Designing a minibinder against an HK97 gp10 family phage protein

The target is an HK97 gp10 family phage protein from Bacillota, or possibly one domain of it. Its site combines an exposed strand with neighboring helices and loops.

Target sequence: MKIQVKVNDKVLKRAEKEIRNQIKRAVHDCADDLVRASSETAPHDKGILEKSFAKEVTSTSSTVTATVDYSIKERGFNYALAMHELKYPLGPGSLAKPGGYGMSGKHYPVGNKFLTRPLEGETQTYKEYIEREIQKVLKGA

Starting binder, 76 residues: MSEEDRELLEEETIRRAVEQDGFARVGELTARRYRDADGILYELPPRYVLIVDIPEAIAVAAALLRDDDDDDDDDQ

Structure prediction before any mutation:
């Protein structure tokens, strides 16, 4: 029974800040992995699509949010969205790509849905990674 | 541009959120494909959002750690 666990306010605030920072780092790691896996999965045409990603990690007092998107806008038309949603024959540059690998080690063949497929395949692994990273701080505290 | 062309080309693609527990949520991708005067138009980028609820993530991680360390007495 922990009847004497009165941690002073300074120690609690430091531990809370440390845990928040660890969650942010873990979410950054997951977002980085998704960018890598999805860019490796994306079709190749001079590399423009693969490089059109944007990644952002933000936080509030109660959440950490990672956003990953691909965007190539041309006069109200988003070419990246078209390449993601449509089915099409792969050109030689795409056929030469080995495809993407996620944090889990799972392979994603080059093709459309290049953001969706790795995300759906890796979501459980990302959750488990975040849990382990938090546990590291809890153990070391 | 004809009404038939407009009707043929409207399409909407929605990705469902994938939620496995209470600390993480995956945002949906919404895509629209339609043809108006100038062809197929897609309005939104392909996008995913991962949202981690901090209190819930801590609670889940702590619970898993406690189960793993049943012999770790909390007598401190």

All structures and binding effects described here are computed, not measured in a laboratory. Every mutation is in the binder, and each mutant is built from and compared with the current lead, initially the starting design.

1. Histidine stands in place of Phe23, which rests against target Lys127, Ile130 and Glu131, and proline in place of Asp53, which grazes target Ser62. The mutant underperforms in silico and has no reliable binding geometry. Either a lost hydrophobic contact or a proline-distorted strand could be responsible.

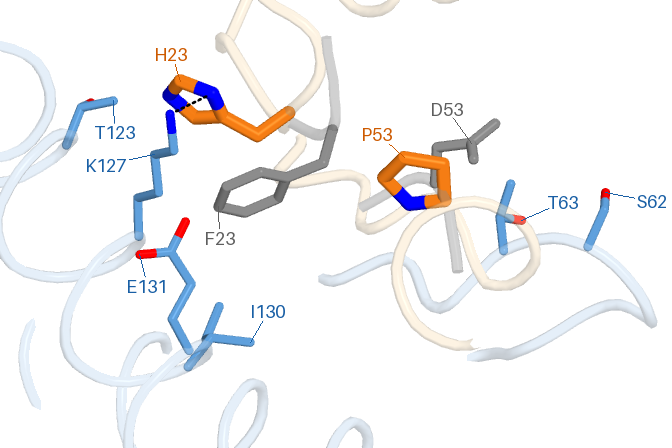
Histidine at 23 and proline at 53 with target Ser62, Lys127 and Ile130, with old side chains gray, new ones orange and target residues blue. In every panel, a dashed line is a polar contact in that particular model; only those that persist from model to model count as bonds in the text.

2. Lysine replaces Ile54 and aspartate replaces Leu65, helix residues that contact target Ile23 and Val64, and Leu138 and Lys139, respectively. Predicted affinity decreases. The complex cannot be modelled with confidence, plausibly because charges suit these hydrophobic contacts poorly.

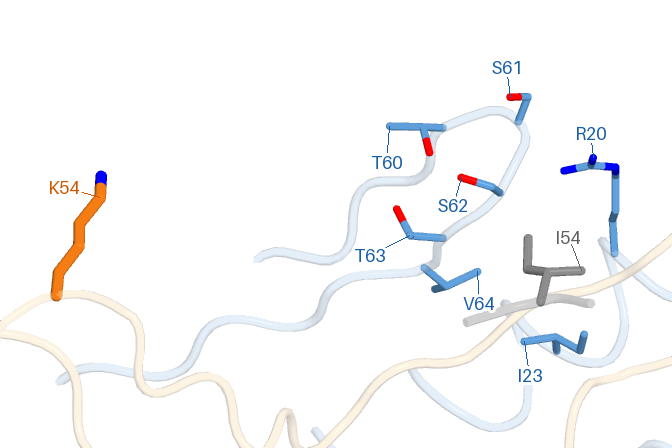
Lysine at 54, overlaid on the earlier pose, with target Ile23, Ser62 and Val64.

3. Glutamine takes the place of Gly27 and isoleucine that of Leu29, strand positions without persistent target contacts. The predicted effect is positive, and both mutations are kept. Neither new residue engages the target steadily, so the benefit may be indirect: binder Arg16 and Glu19 gain salt bridges to target Glu120 and Lys127.

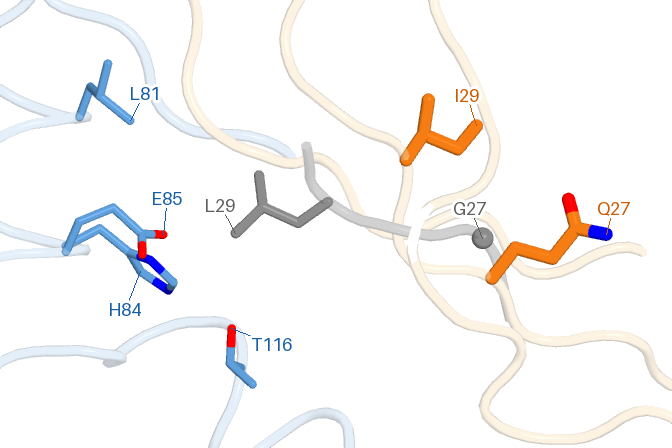
Glutamine at 27 and isoleucine at 29 with target Leu81, His84 and Thr116.

4. This mutant has alanine in place of Pro46, which brushes target Asp69 and Leu81, and arginine in place of Leu64, which meets target Glu131. It underperforms in silico. Arg64 forms a salt bridge with Glu131, but binder Pro45 loses contact with target Tyr70 and Ser71, which may outweigh it.

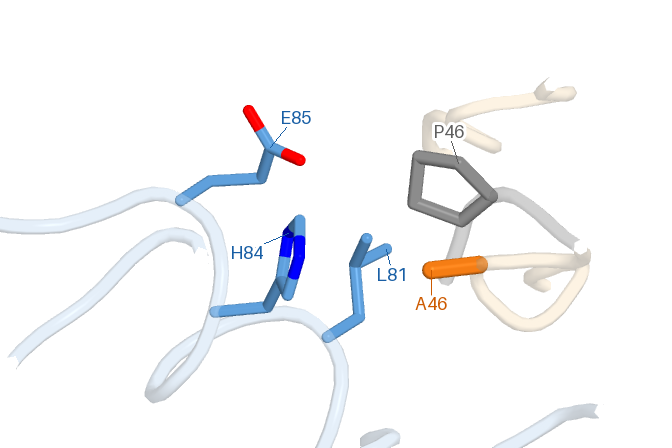
Alanine at 46 with target Leu81, His84 and Glu85.

5. Valine replaces Tyr48, which pairs with the backbone of target Val68 and touches Leu119, and serine replaces Ala61, beside target Ile134. Predicted affinity is essentially unchanged. Val48 keeps the pairing and contacts target Leu115 and Leu119, while Ser61 still meets Ile134, suggesting that the aromatic ring is dispensable.

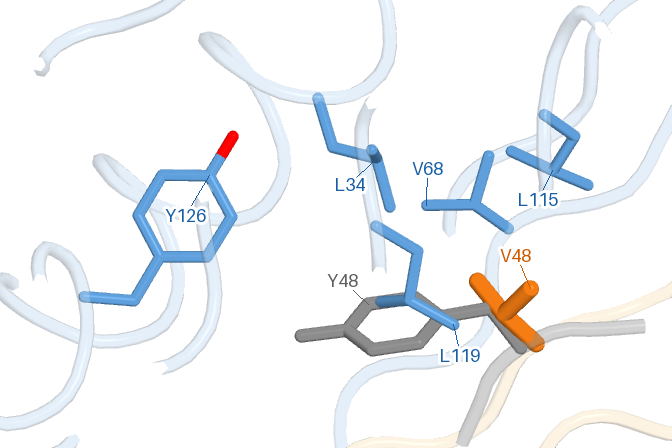
Valine at 48 with target Val68, Leu115 and Leu119.

6. Leucine replaces Gln20, and alanines replace Arg25 and Pro46; only the proline touches the target consistently, and lightly. The mutant outperforms in silico and becomes the current lead. The binder shifts, laying Leu20 against target Thr123, Gln124 and Lys127, while Ala46 hydrogen bonds to the backbone of target Tyr70. Since Ala46 also appears in the weaker-scoring mutant 4, the other mutations or the combination probably matter.

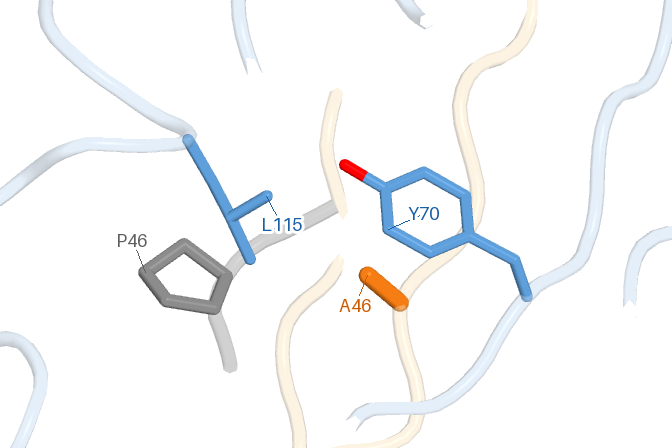
Alanine at 46 with target Tyr70 and Leu115, the old binder overlaid on the new pose.

7. Proline stands in place of Asp21, a loop residue grazing target Lys127, and methionine in place of Tyr48, now against target Leu34 and hydrogen bonded to Ser38 and Tyr70. Predicted affinity increases, and both are retained. Pro21 rests on Lys127 and may stiffen the loop. Met48 contacts target Leu34 and Val68 and preserves the backbone pairing, perhaps fitting more easily than a ring.

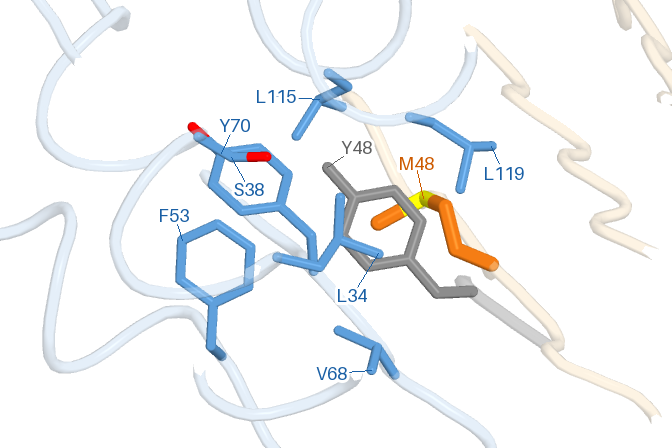
Methionine at 48 with target Leu34, Ser38, Val68 and Tyr70.

8. Isoleucine replaces Val26, at the fringe of target Leu119, and threonine replaces Ile58, which leans on target Ile19. The predicted effect is neutral. Both new residues make only glancing contact, so these positions seem peripheral.

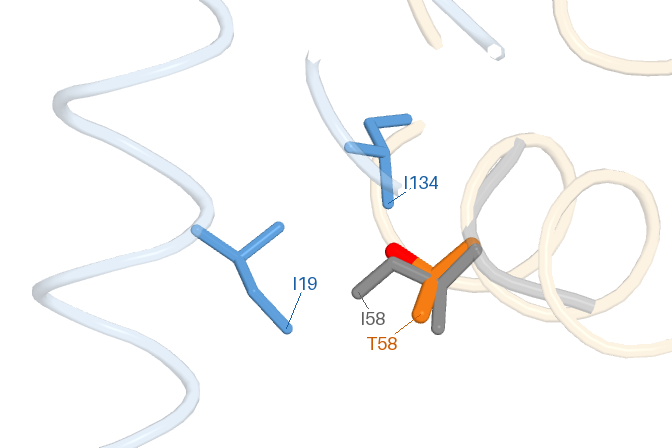
Threonine at 58 with target Ile19 and Ile134.

9. Asparagine takes the place of Pro45, which skims target Tyr70 and Ser71, and leucine that of Val49, which skims Thr65 and Thr67. The predicted effect is positive, making this the current lead. Asn45 hydrogen bonds to Ser71, Leu49 covers both threonines, and binder Glu12, Ile14 and Ile29 reach target Met83. Removing proline may let the strand settle more closely.

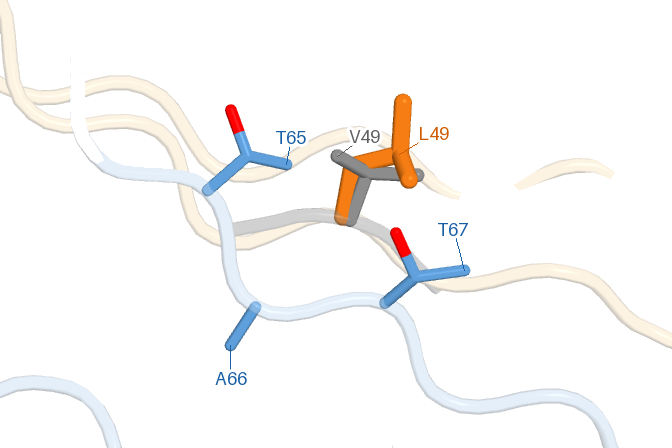
Leucine at 49 with target Thr65, Ala66 and Thr67.

10. Tyrosine replaces Arg6 and glutamine replaces Glu10, which brush target Lys73 and Asn78, respectively, while methionine replaces Leu49 over the target threonines. The mutant performs comparably in silico. Tyr6 and Gln10 have no lasting contacts, and Met49 appears to do the same job as leucine.

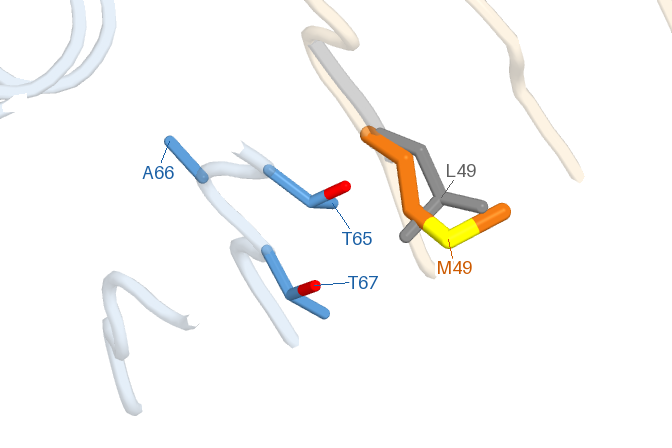
Methionine at 49 with target Thr65, Ala66 and Thr67.

11. Tyrosines stand in place of Phe23, now against target Thr123, Tyr126, Lys127 and Ile130, and Ala61, against Glu131 and Ile134. Predicted affinity decreases. Tyr23 loses Tyr126, while Tyr61 meets target Leu138 instead of its former partners and gives up a backbone hydrogen bond to Gln135. Added bulk at either position may disturb the fit.

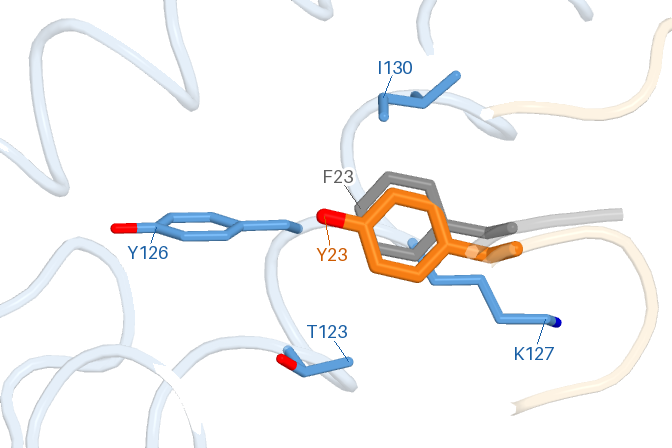
Tyrosine at 23 with target Thr123, Tyr126, Lys127 and Ile130.

12. Leucine replaces Ala25, which contacts target Leu119 and Thr123, and glycine replaces Gln27, now hydrogen bonded to target Thr116 and the Leu115 backbone. The predicted effect is negative. Leu25 also reaches target Leu34 and Tyr126, but Gly27 makes neither hydrogen bond. Losing those bonds, or crowding by leucine, could explain the result.

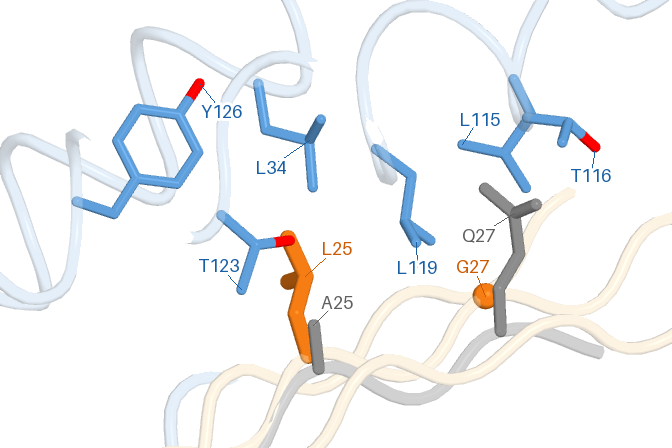
Leucine at 25 and glycine at 27 with target Leu115, Thr116, Leu119 and Thr123.

13. Here tryptophan stands in place of Gln27, the partner of target Leu115 and Thr116, and tyrosine in place of Met48, against target Leu34 and Val68. The mutant underperforms in silico. Trp27 keeps the Thr116 hydrogen bond but loses the one to Leu115, while Tyr48 adds target Leu115 and Leu119. Both rings approach Leu119 and may compete for room.

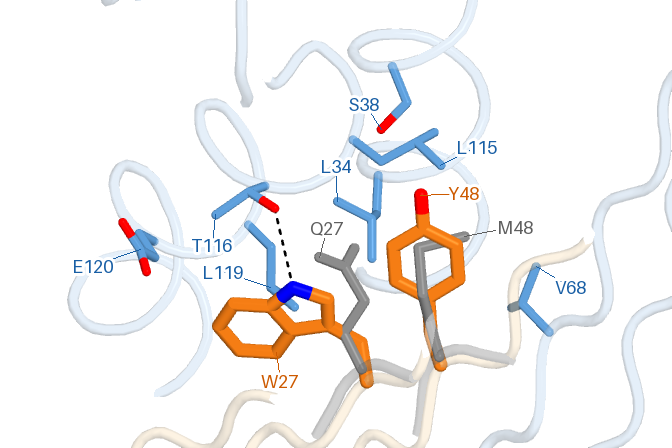
Tryptophan at 27 and tyrosine at 48 with target Leu34, Leu115, Thr116 and Leu119.

14. Valines replace Glu12, which touches target Met83 and hydrogen bonds to His84, and Ile58, beside target Ile19. Predicted affinity barely changes. Val12 rests on His84 without the hydrogen bond and Val58 only brushes Ile19, so neither original interaction seems essential.

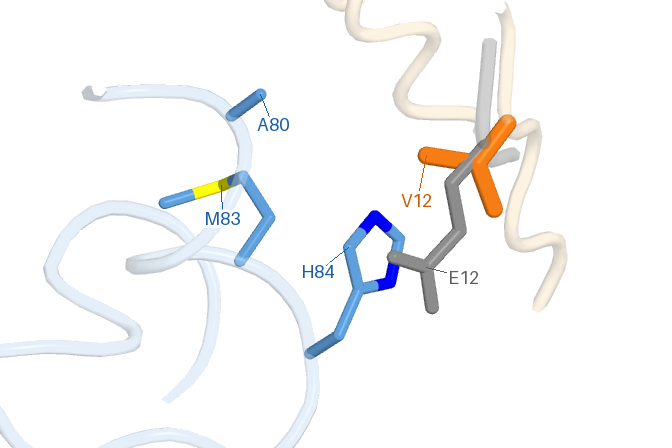
Valine at 12 with target Ala80, Met83 and His84.

15. Methionine takes the place of Thr13 and serine that of Arg33, which graze target Met83 and Asn78, respectively. The predicted effect is negligible. Neither replacement holds a target contact, as might be expected at the rim of an interface.

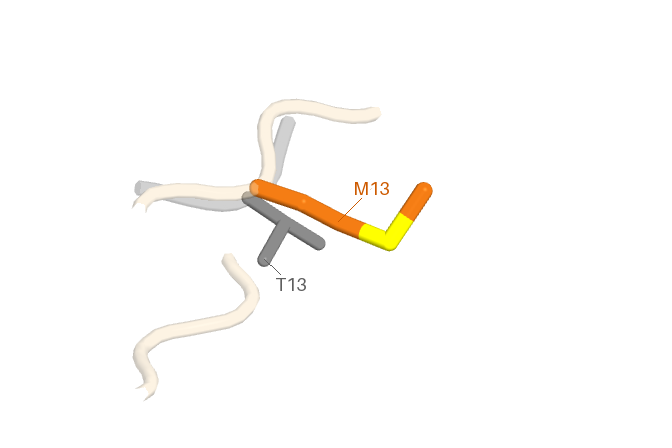
Methionine at 13, with no target residue close enough to be drawn.

16. Alanine replaces Leu20, lying along target Thr123, Gln124 and Lys127, and tryptophan replaces Leu50, which contacts target Cys30 and Ala31 and pairs with Ala66. Predicted affinity decreases sharply. Ala20 retains only Lys127, while Trp50 extends to target Leu34, Val68 and Tyr126, and binder Phe23 loses Tyr126. The large ring may wedge the surfaces apart, although the shortened residue 20 could share the blame.

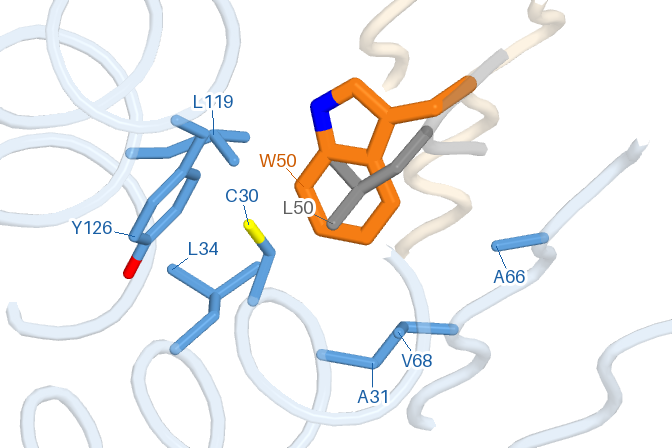
Tryptophan at 50 with target Cys30, Ala31, Leu34 and Tyr126.

17. Tyrosine stands in place of Phe23 on the target helix, glutamate in place of Asp36, salt-bridged to target Arg75, and glutamine in place of Ala46, paired with target Tyr70. The mutant underperforms in silico. The salt bridge and pairing survive, but Tyr23 again loses target Tyr126. That repetition implicates the added hydroxyl without isolating it.

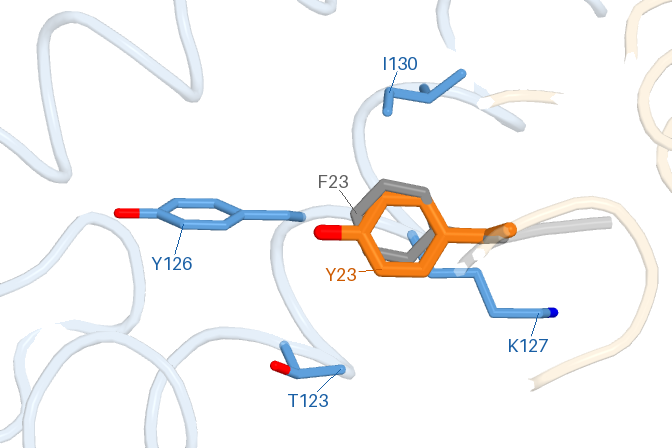
Tyrosine at 23 with target Thr123, Tyr126, Lys127 and Ile130.

18. Leucine replaces Arg16, against target Thr116; phenylalanine replaces Leu44, among target Tyr70, Ile72, Tyr79 and Met83; and asparagine replaces Pro55, beside target Ser62. Predicted affinity holds about level. Leu16 meets target Glu120 and Asn55 has no steady partner. Phe44 keeps Tyr70 and Ile72 and trades other neighbors for Ala80, Leu81 and His84, suggesting an adaptable pocket.

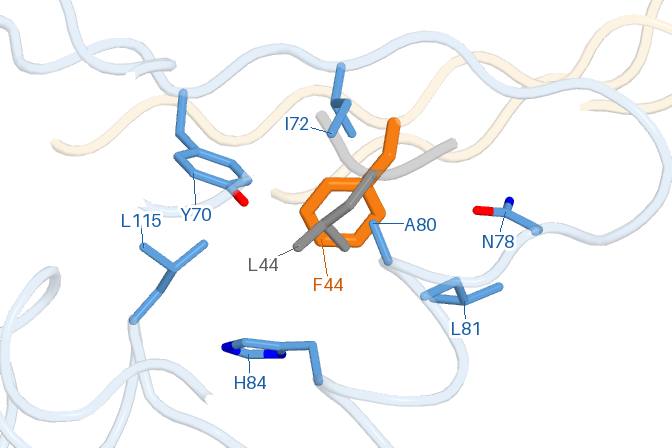
Phenylalanine at 44 with target Tyr70, Ile72, Leu81 and His84.

19. Asparagine takes the place of Leu49, over target Thr65 and Thr67, and threonine that of Asp53, near target Ser62. The predicted effect is neutral. Asn49 touches Thr65 and hydrogen bonds to Thr67, while Thr53 remains marginal. Threonine has both a methyl and a hydroxyl, which may explain why the target accepts polar and nonpolar partners at 49.

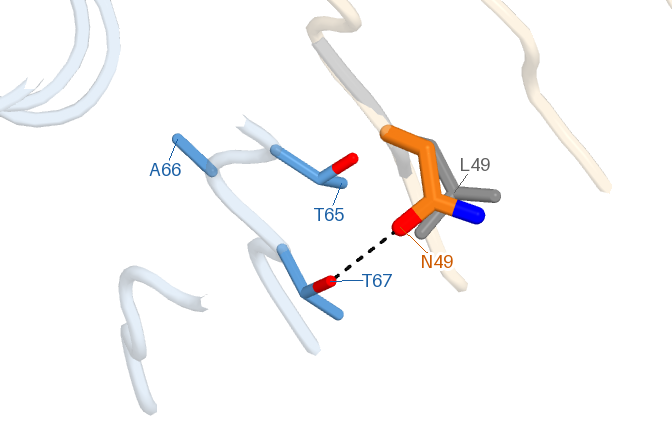
Asparagine at 49 with target Thr65, Ala66 and Thr67.

The best design is mutant 9, which combines the mutations of mutants 3, 6, 7 and 9. It far outperforms the starting design in silico, and its interface is predicted with confidence.

Final sequence: MSEEDRELLEEETIRRAVELPGFAAVQEITARRYRDADGILYELNARMLLIVDIPEAIAVAAALLRDDDDDDDDDQ

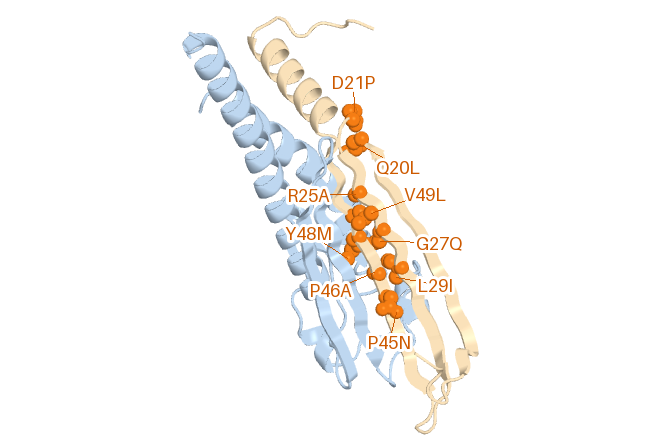
The final complex, with the target pale blue, the binder pale orange and side chains that differ from the start as orange spheres.

The predictions favor a binder strand that pairs, through positions 42 to 54, with the target backbone from Ser62 to Glu74. Along it, they favor hydrophobic side chains at 44, 48, 50, 52 and 54, with methionine at 48 and leucine at 50, and asparagine rather than proline at 45. Against the target helix around Thr123 and Lys127, they favor leucine at 20, proline at 21, phenylalanine at 23 and alanine at 25. Glutamine at 27 supplies hydrogen bonds to target Leu115 and Thr116, and a small residue suits 61. Positions 13, 33, 49 and 58 appear tolerant.

Because mutations are tested in groups, the cautions are inferences. The predictions disfavor charges at 54 and 65, proline at 53, histidine or tyrosine at 23, and large rings at 27, 50 and 61, even where a ring reaches more of the target.